Scientist: The target is an ester cyclase from Alphaproteobacteria: MVEPLSARLVRRFYDEVWNHAEETAAREILAADLSFRGSIGEERVGAEGFIDYMRKIHRAFADYHCRIDHLVAEADSAAARMTFAGLHCGSLWGETPTGHTVTWAGAAFFTVRDGQIATIWVLGDTETLRRQLAGG

The starting design is a 72-residue minibinder: MPRLNIELRGVDPEKARRVRRALDFFYDGIAEDGDGSEEMIEIFAEYLSEFLPEDQIEEIRRALLAALERQR

The two are predicted to dock like this:
Amino acid sequence: MVEPLSARLVRRFYDEVWNHAEETAAREILAADLSFRGSIGEERVGAEGFIDYMRKIHRAFADYHCRIDHLVAEADSAAARMTFAGLHCGSLWGETPTGHTVTWAGAAFFTVRDGQIATIWVLGDTETLRRQLAGG
Amino acid sequence: MPRLNIELRGVDPEKARRVRRALDFFYDGIAEDGDGSEEMIEIFAEYLSEFLPEDQIEEIRRALLAALERQR
């Protein structure tokens, strides 16, 4: 079955950009004026702002991975239920890294404009994340 | 992004890409932001032990500790 462009862009966003840290792919699929809100609540503007956020997350969590648990898409929008995971080896909020694998859930919402992702808004289960960063 | 100039040897290509990616981001945190400690380096070295032989891990540990010292 052929998926709409919005779904294909969301899959590239997680599979290429996040999971393989492909910054070139980020600059290709993200709008120059992207409005981004990430799973930990931080906001960024543009592809470069997102890349800074992505680097921050990968520094805190080794082998960081985003899994799409469910994806719903329309022509110009999509929503995904997500699971995020990685090894807590760096500080995210000033804490001492635990050395444990952490995992948390989120819901991500996307709009598409001119063949690129124009908005990304993620609500993450930060309560679950914070408990894990505090040692479990 | 700054990168450690260390070649990974004796690891299959898929694992090498994962390890390289993790190493580069971990090093970037130390080098660019001063984010690091000996404890963090030890945690990361333990993760590397799943993928790399001990001589490579020691080479990487020394390089990360040197980067940390440059931030002091």
């Amino acid at each position: 079955m052929v998926e709409p462009l919005s779904a294909r862009l969301v899959r590239r966003f997680y599979d290429e950009v996040w999971n393989h840290a492909e910054e070139t792919a980020a600059r290709e699929i993200l709008a120059a004026d992207l409005s981004f809100r990430g799973s930990i609540g931080e906001e960024r503007v543009g592809a470069e702002g997102f890349i800074d956020y992505m680097r921050k997350i990968h520094r805190a969590f080794a082998d960081y991975h985003c899994r799409i648990d469910h994806l719903v898409a329309e022509a110009d929008s999509a929503a995904a239920r997500m699971t995020f995971a990685g090894l807590h080896c760096g500080s995210l909020w000033g804490e001492t890294p635990t050395g444990h694998t952490v995992t948390w859930a989120g819901a991500a919402f996307f709009t598409v404009r001119d063949g690129q992702i124009a908005t990304i808004w993620v609500l993450g289960d930060t309560e679950t994340l914070r408990r894990q960063l505090a040692g479990g | 992004m700054p990168r450690l100039n260390i070649e990974l040897r004796g690891v299959d290509p898929e694992k090498a890409r994962r390890v390289r990616r993790a190493l580069d981001f971990f090093y970037d945190g130390i080098a660019e932001d001063g984010d690091g400690s000996e404890e963090m380096i030890e945690i990361f070295a333990e993760y590397l032990s799943e993928f790399l032989p001990e001589d490579q891990i020691e080479e990487i540990r020394r390089a990360l500790l040197a980067a940390l010292e440059r931030q002091r």

Where do they meet?

Colleague: Binder helix 1 lies against target Ala21 and the helical residues Arg55, His58 and Arg59, and reaches Ala62 and Asp63 in a loop. Helix 2 covers target Leu87, Cys89 and Pro97. All structures and effects here come from comparing computed models, not from measurement.

Scientist: The first step is F25Y. Binder Phe25 packs against target Ala21, Arg55, His58 and Arg59. What does a hydroxyl do?

Colleague: The calculation favors it, making this the incumbent, the design that later steps build on and face. Tyrosine keeps the same partners, so the contacts don't explain the gain.

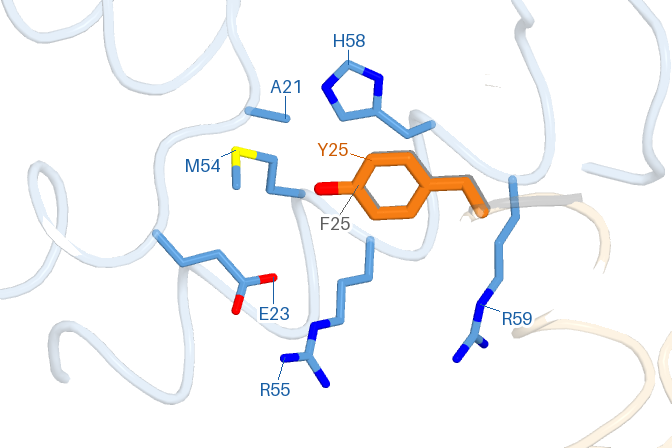
F25Y near target Ala21, Arg55, His58 and Arg59, with the old side chain gray, the new one orange and target residues blue. These views use one predicted model apiece and draw its polar contacts as dashes; the text follows the consensus of the predictions, so the two can differ.

Scientist: And M1E, where the binder's methionine grazes target Arg55?

Colleague: It is predicted to bind more weakly. Glutamate finds no lasting partner, and binder Asp28 loses its salt bridge to target Arg59.

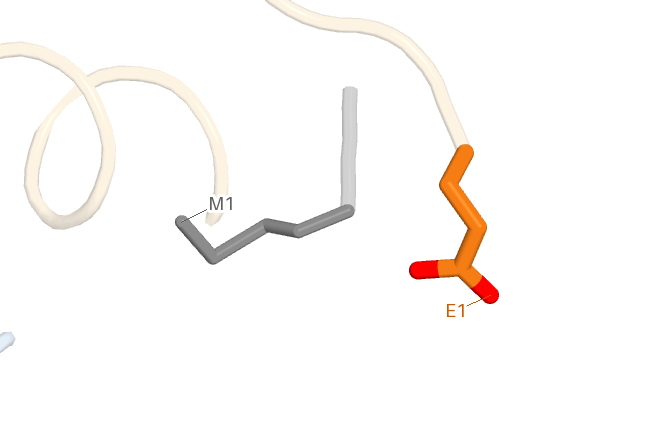
M1E, with the old binder overlaid on the new pose and no target residue near enough to draw.

Scientist: What about I43A/F44Y? In helix 2, Ile43 rests on target Pro97 and Phe44 on target Cys89.

Colleague: The pair is strongly disfavored. Ala43 touches Cys89 instead, and Tyr44 adds target Ala62, but the salt bridges from binder Arg18 and Asp28 disappear. Altered packing here may unsettle helix 1.

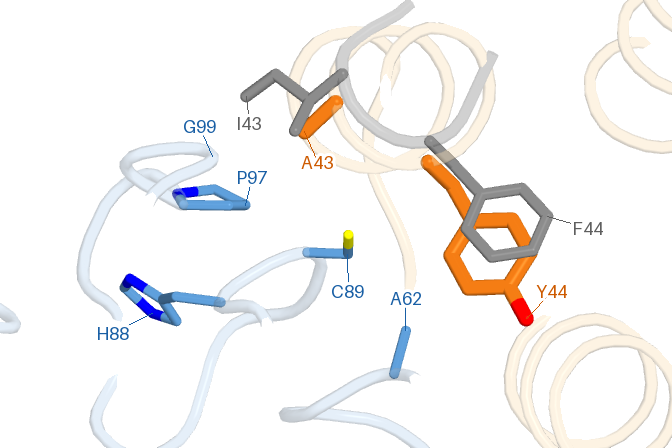
I43A/F44Y beside target Ala62, Cys89 and Pro97.

Scientist: D28G removes the binder aspartate that pairs with target Arg59. What follows?

Colleague: Predicted binding is about the same, so the incumbent stays. Glycine hardly reaches Arg59, but binder Glu32 takes up a salt bridge there, probably compensating.

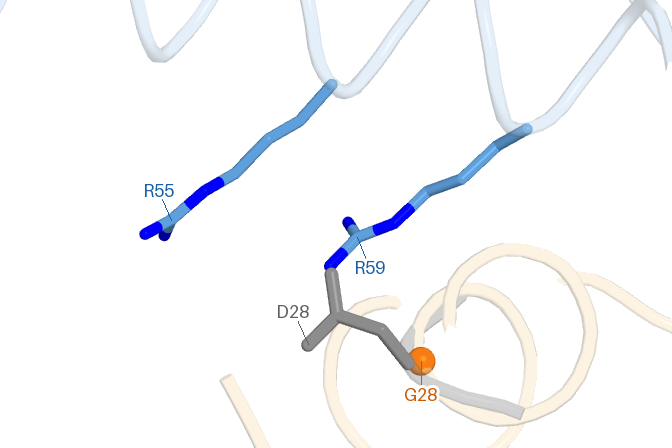
D28G near target Arg55 and Arg59.

Scientist: Y25N replaces the ring lying on target Ala21, Arg55, His58 and Arg59. How does it fare?

Colleague: Much weaker binding is predicted. Asparagine only brushes His58 and Arg59. A small polar group apparently cannot replace a ring's broad face against these side chains.

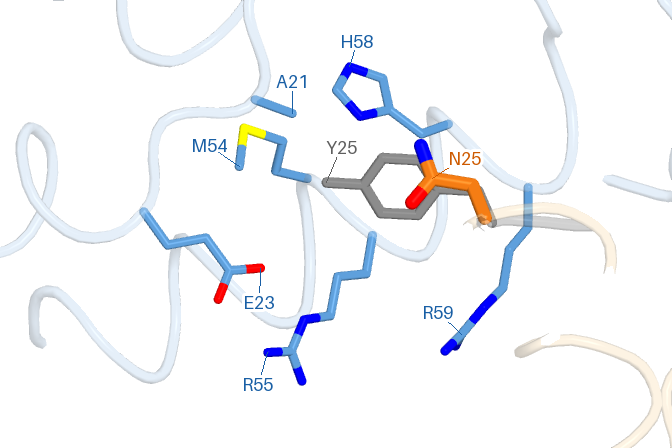
Y25N among target Ala21, Arg55, His58 and Arg59.

Scientist: Next is A22N/M40S. Binder Ala22 skims target Ala62, while Met40 packs against target Gly90 and Pro97.

Colleague: This is favored and becomes the incumbent. Asn22 packs on target Ala62 and Asp63, hydrogen bonding to both the backbone and side chain of Asp63. Ser40 retains only Pro97. The new bonds are a plausible cause, though neither edit appears alone.

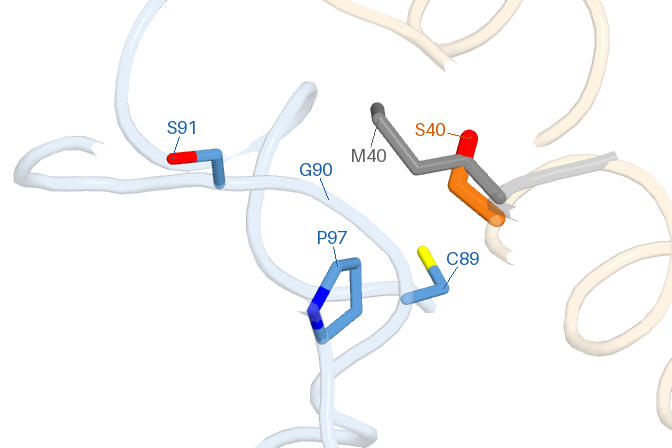
M40S beside target Gly90 and Pro97.

Scientist: And M1R/Y47R? Binder Met1 now sits on target Arg55. Tyr47 contacts target Ala62, Asp63 and Leu87, with a hydrogen bond to Asp63.

Colleague: The calculation heavily disfavors it. Arg1 forms a salt bridge with target Glu23 but nears the positive Arg55. Arg47 pairs with Asp63 and keeps Leu87, losing Ala62. Repulsion or the missing ring may outweigh the new bridges.

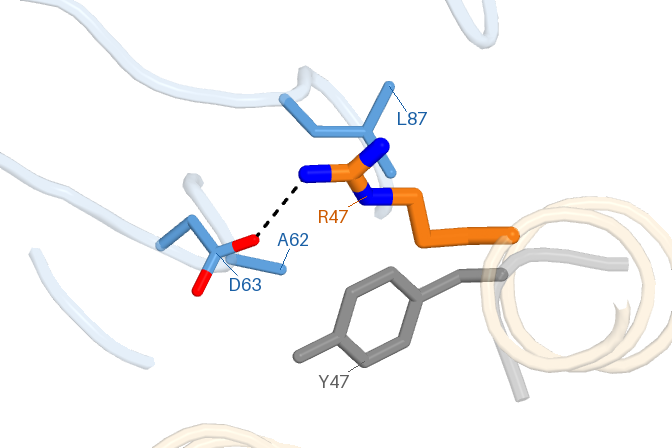
Y47R with target Ala62, Asp63 and Leu87.

Scientist: What of D33E/S40K? Binder Asp33 bridges to target Arg59, and Ser40 touches target Pro97.

Colleague: The prediction hardly moves, and neither edit is kept. Glu33 preserves the bridge, and Lys40 keeps Pro97 while hydrogen bonding to target Ser91. Binder Phe26 slips off target Cys89, perhaps offsetting that.

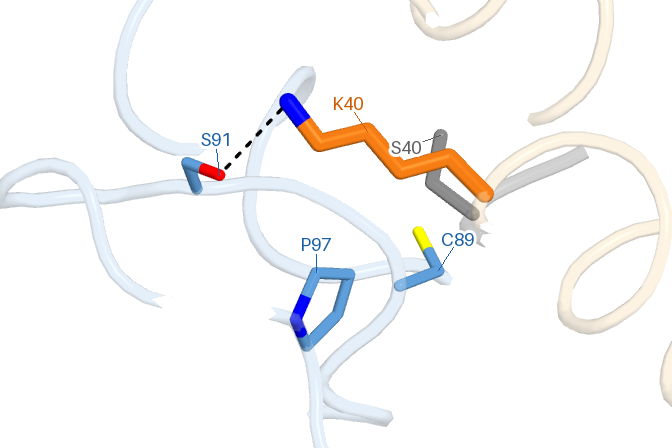
S40K near target Ser91 and Pro97.

Scientist: Then R18H/F26E. Binder Arg18 forms a salt bridge with target Asp63, and Phe26 lies on target Cys89.

Colleague: That design is predicted to bind far more weakly. His18 hydrogen bonds to Asp63 without the salt bridge, and Glu26 scarcely meets Cys89 or Arg59. Losing a charge pair and losing nonpolar packing could both contribute.

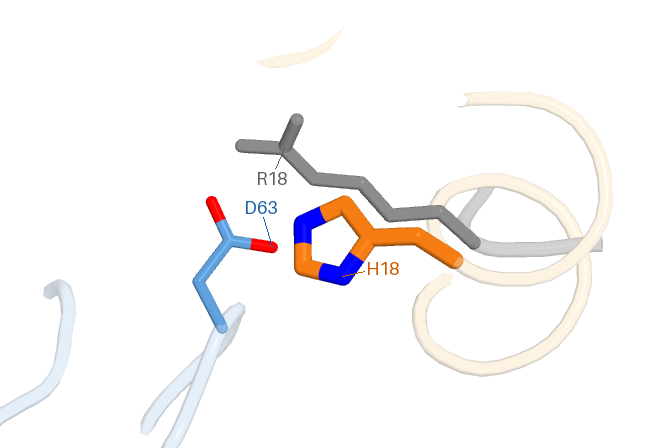
R18H next to target Asp63.

Scientist: How about Y25F/D28G? Binder Tyr25 currently covers target Ala21, Arg55 and His58, and Asp28 pairs with target Arg59.

Colleague: Tighter binding is predicted, so it is the new incumbent. Phe25 adds Arg59 to those partners, and binder Glu32 again supplies a bridge as Gly28 leaves little contact. Earlier, tyrosine beat phenylalanine and D28G was neutral, so the gain seems to depend on the combination or its surroundings.

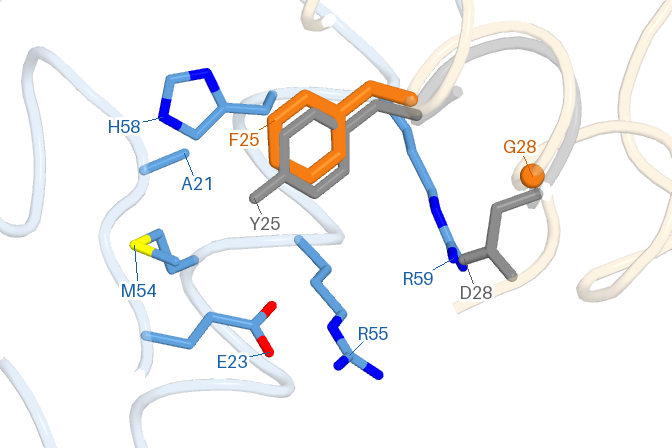
Y25F/D28G by target Ala21, Arg55, His58 and Arg59.

Scientist: F26S/Y47L swaps two binder rings, Phe26 on target Cys89 and Tyr47 on target Asp63 and Leu87. The result?

Colleague: It is disfavored. Ser26 has no stable contact, and Leu47 keeps Leu87 but cannot hydrogen bond to Asp63. Binder Phe44 also leaves Cys89, so thinner cover there is one likely cost.

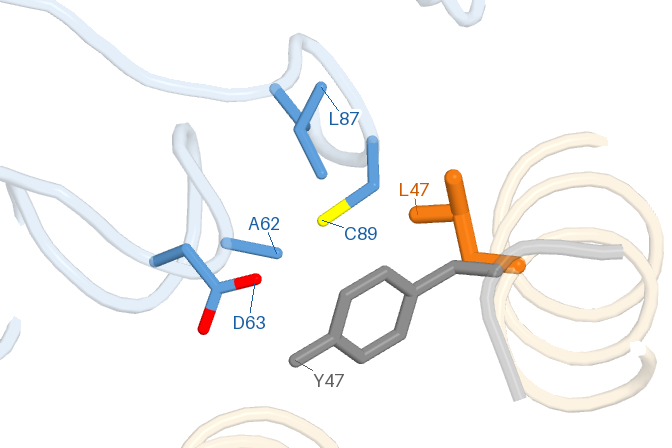
F26S/Y47L, viewed at position 47, with target Ala62, Asp63, Leu87 and Cys89.

Scientist: And R17E/F25I? Binder Arg17 just brushes target Glu22, while Phe25 spans target Ala21, Arg55, His58 and Arg59.

Colleague: Predicted binding weakens. Glu17 holds no partner, and Ile25 keeps only His58 and Arg59. A branched side chain may cover this patch less well than a ring, though the charge reversal could also matter.

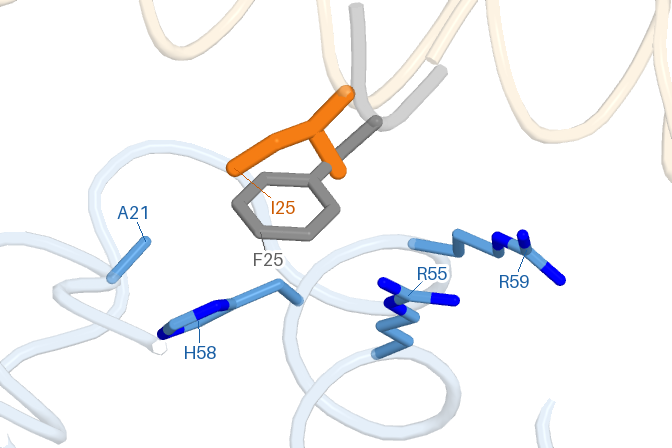
F25I facing target Ala21, Arg55, His58 and Arg59.

Scientist: What does I43A do alone? Binder Ile43 now packs against target Cys89, Pro97 and Gly99.

Colleague: The calculation disfavors it. Alanine reaches only Cys89, which suggests that isoleucine's nonpolar bulk is needed to span this surface.

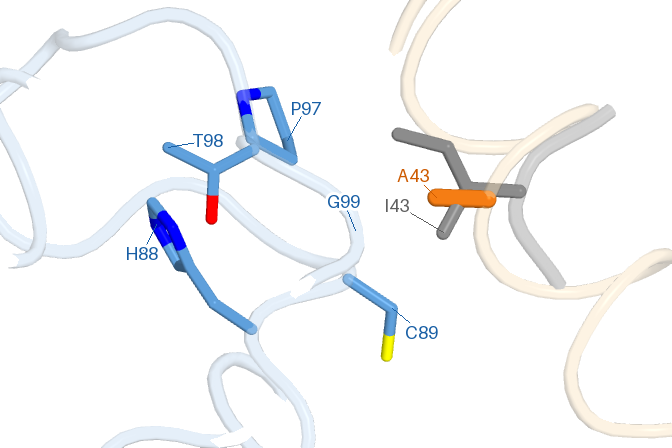
I43A near target Cys89, Pro97 and Gly99.

Scientist: And R17K, at the binder arginine that grazes target Glu22?

Colleague: There is no appreciable predicted change, and the incumbent stands. Lysine makes no persistent contact, so the original one probably contributes little.

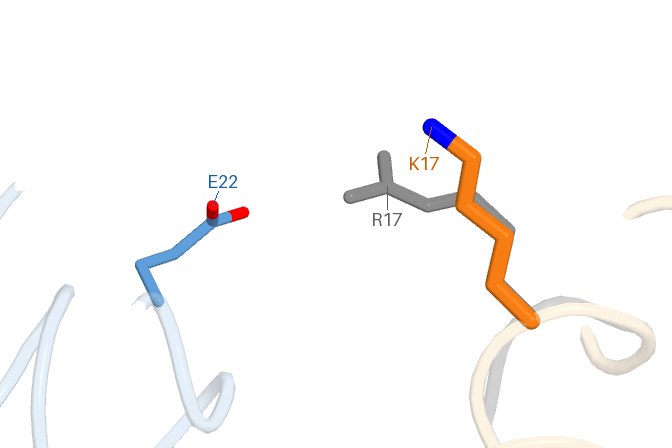
R17K beside target Glu22.

Scientist: Consider F25W/F44E. Binder Phe25 has its four partners, including target Arg55, and Phe44 rests on target Cys89.

Colleague: This is predicted to bind much more weakly. Trp25 keeps target Ala21, His58 and Arg59 but loses Arg55, and Glu44 hardly touches Cys89. A charge in that nonpolar patch is suspect, but the larger ring may share the blame.

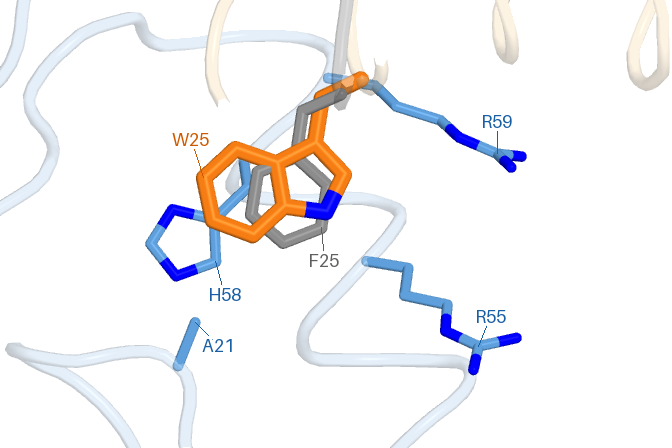
F25W with target Ala21, Arg55, His58 and Arg59.

Scientist: What about F25N/I43W, changing that same binder ring and the isoleucine over target Cys89, Pro97 and Gly99?

Colleague: It is strongly disfavored. Asn25 touches just target His58 and Arg59, while Trp43 trades Cys89 for target Thr98. Binder Asp35 gains hydrogen bonds to target Ser91. Asparagine at 25 was already costly alone, so tryptophan's own effect is unclear.

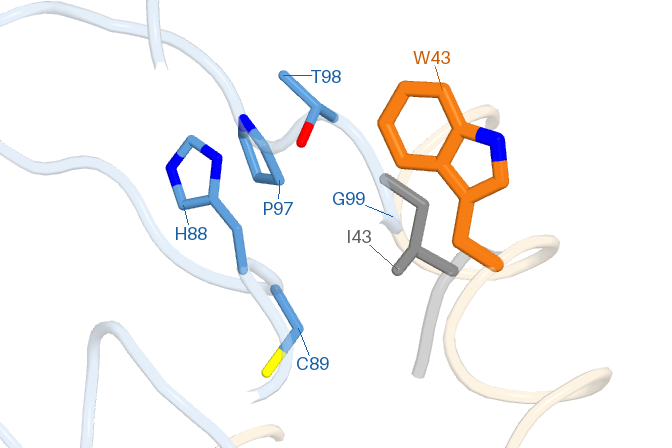
I43W against target Cys89, Pro97, Thr98 and Gly99.

Scientist: Now P2T/R21E. Binder Pro2 skims target Arg59, and binder Arg21 packs on target His20 and Ala21.

Colleague: Weaker binding is expected. Thr2 has no steady partner, and Glu21 only grazes that pair. The shorter, acidic side chain may lose useful packing, though it isn't isolated.

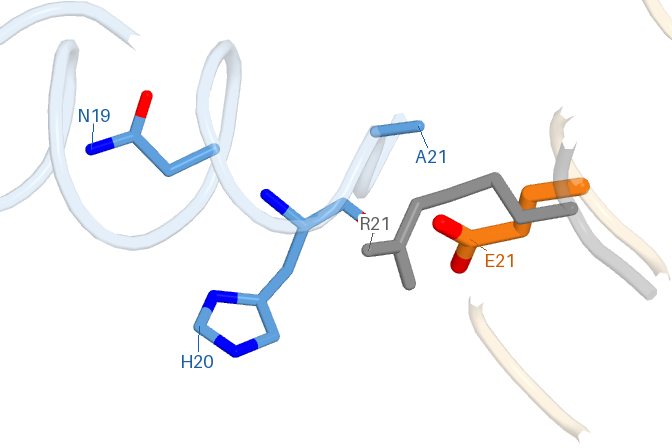
R21E near target Asn19, His20 and Ala21.

Scientist: And R18K/F26Y, at the binder's bridge to target Asp63 and its ring on target Cys89?

Colleague: The calculation rates it about level, so it isn't carried forward. Lys18 keeps the bridge and Tyr26 the packing, probably because charge and ring are both conserved.

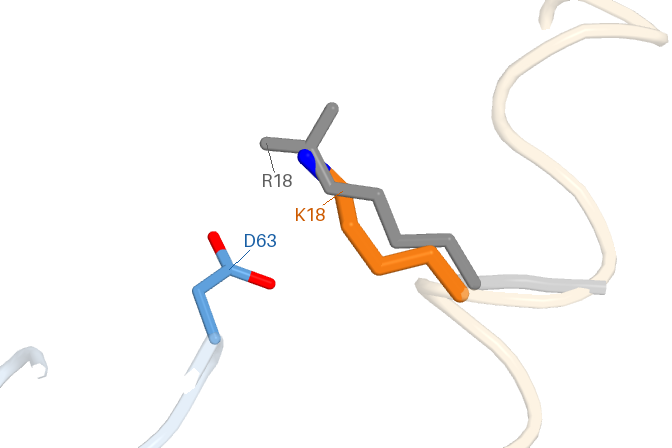
R18K beside target Asp63.

Scientist: Which design comes out best overall?

Colleague: The incumbent from Y25F/D28G, which is predicted to bind far more tightly than the start, with a confidently modelled interface. Its net edits are A22N/D28G/M40S: MPRLNIELRGVDPEKARRVRRNLDFFYGGIAEDGDGSEESIEIFAEYLSEFLPEDQIEEIRRALLAALERQR

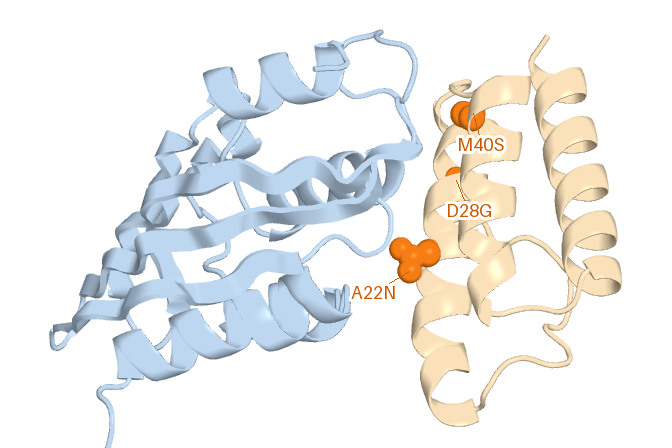
The final complex, target pale blue and binder pale orange, with side chains that differ from the start as orange spheres.

Scientist: So what does this target want from a binder?

Colleague: The predictions favor phenylalanine or tyrosine at binder position 25, across target Ala21, Arg55, His58 and Arg59. Around target Cys89 and Pro97, they favor nonpolar cover from a ring at 26, Ile43 and Phe44. Target Asp63 suits a positive charge at 18 and hydrogen bonds from Asn22 and Tyr47, whose ring also covers target Leu87. Target Arg59 pairs with acids at 32 and 33, leaving Asp28 dispensable, and the best design keeps binder Arg21 against target His20.

They argue against asparagine at 25 and alanine at 43. Less certainly, since those edits come paired, avoid acids at 21, 26 or 44, and a positive charge beside target Arg55.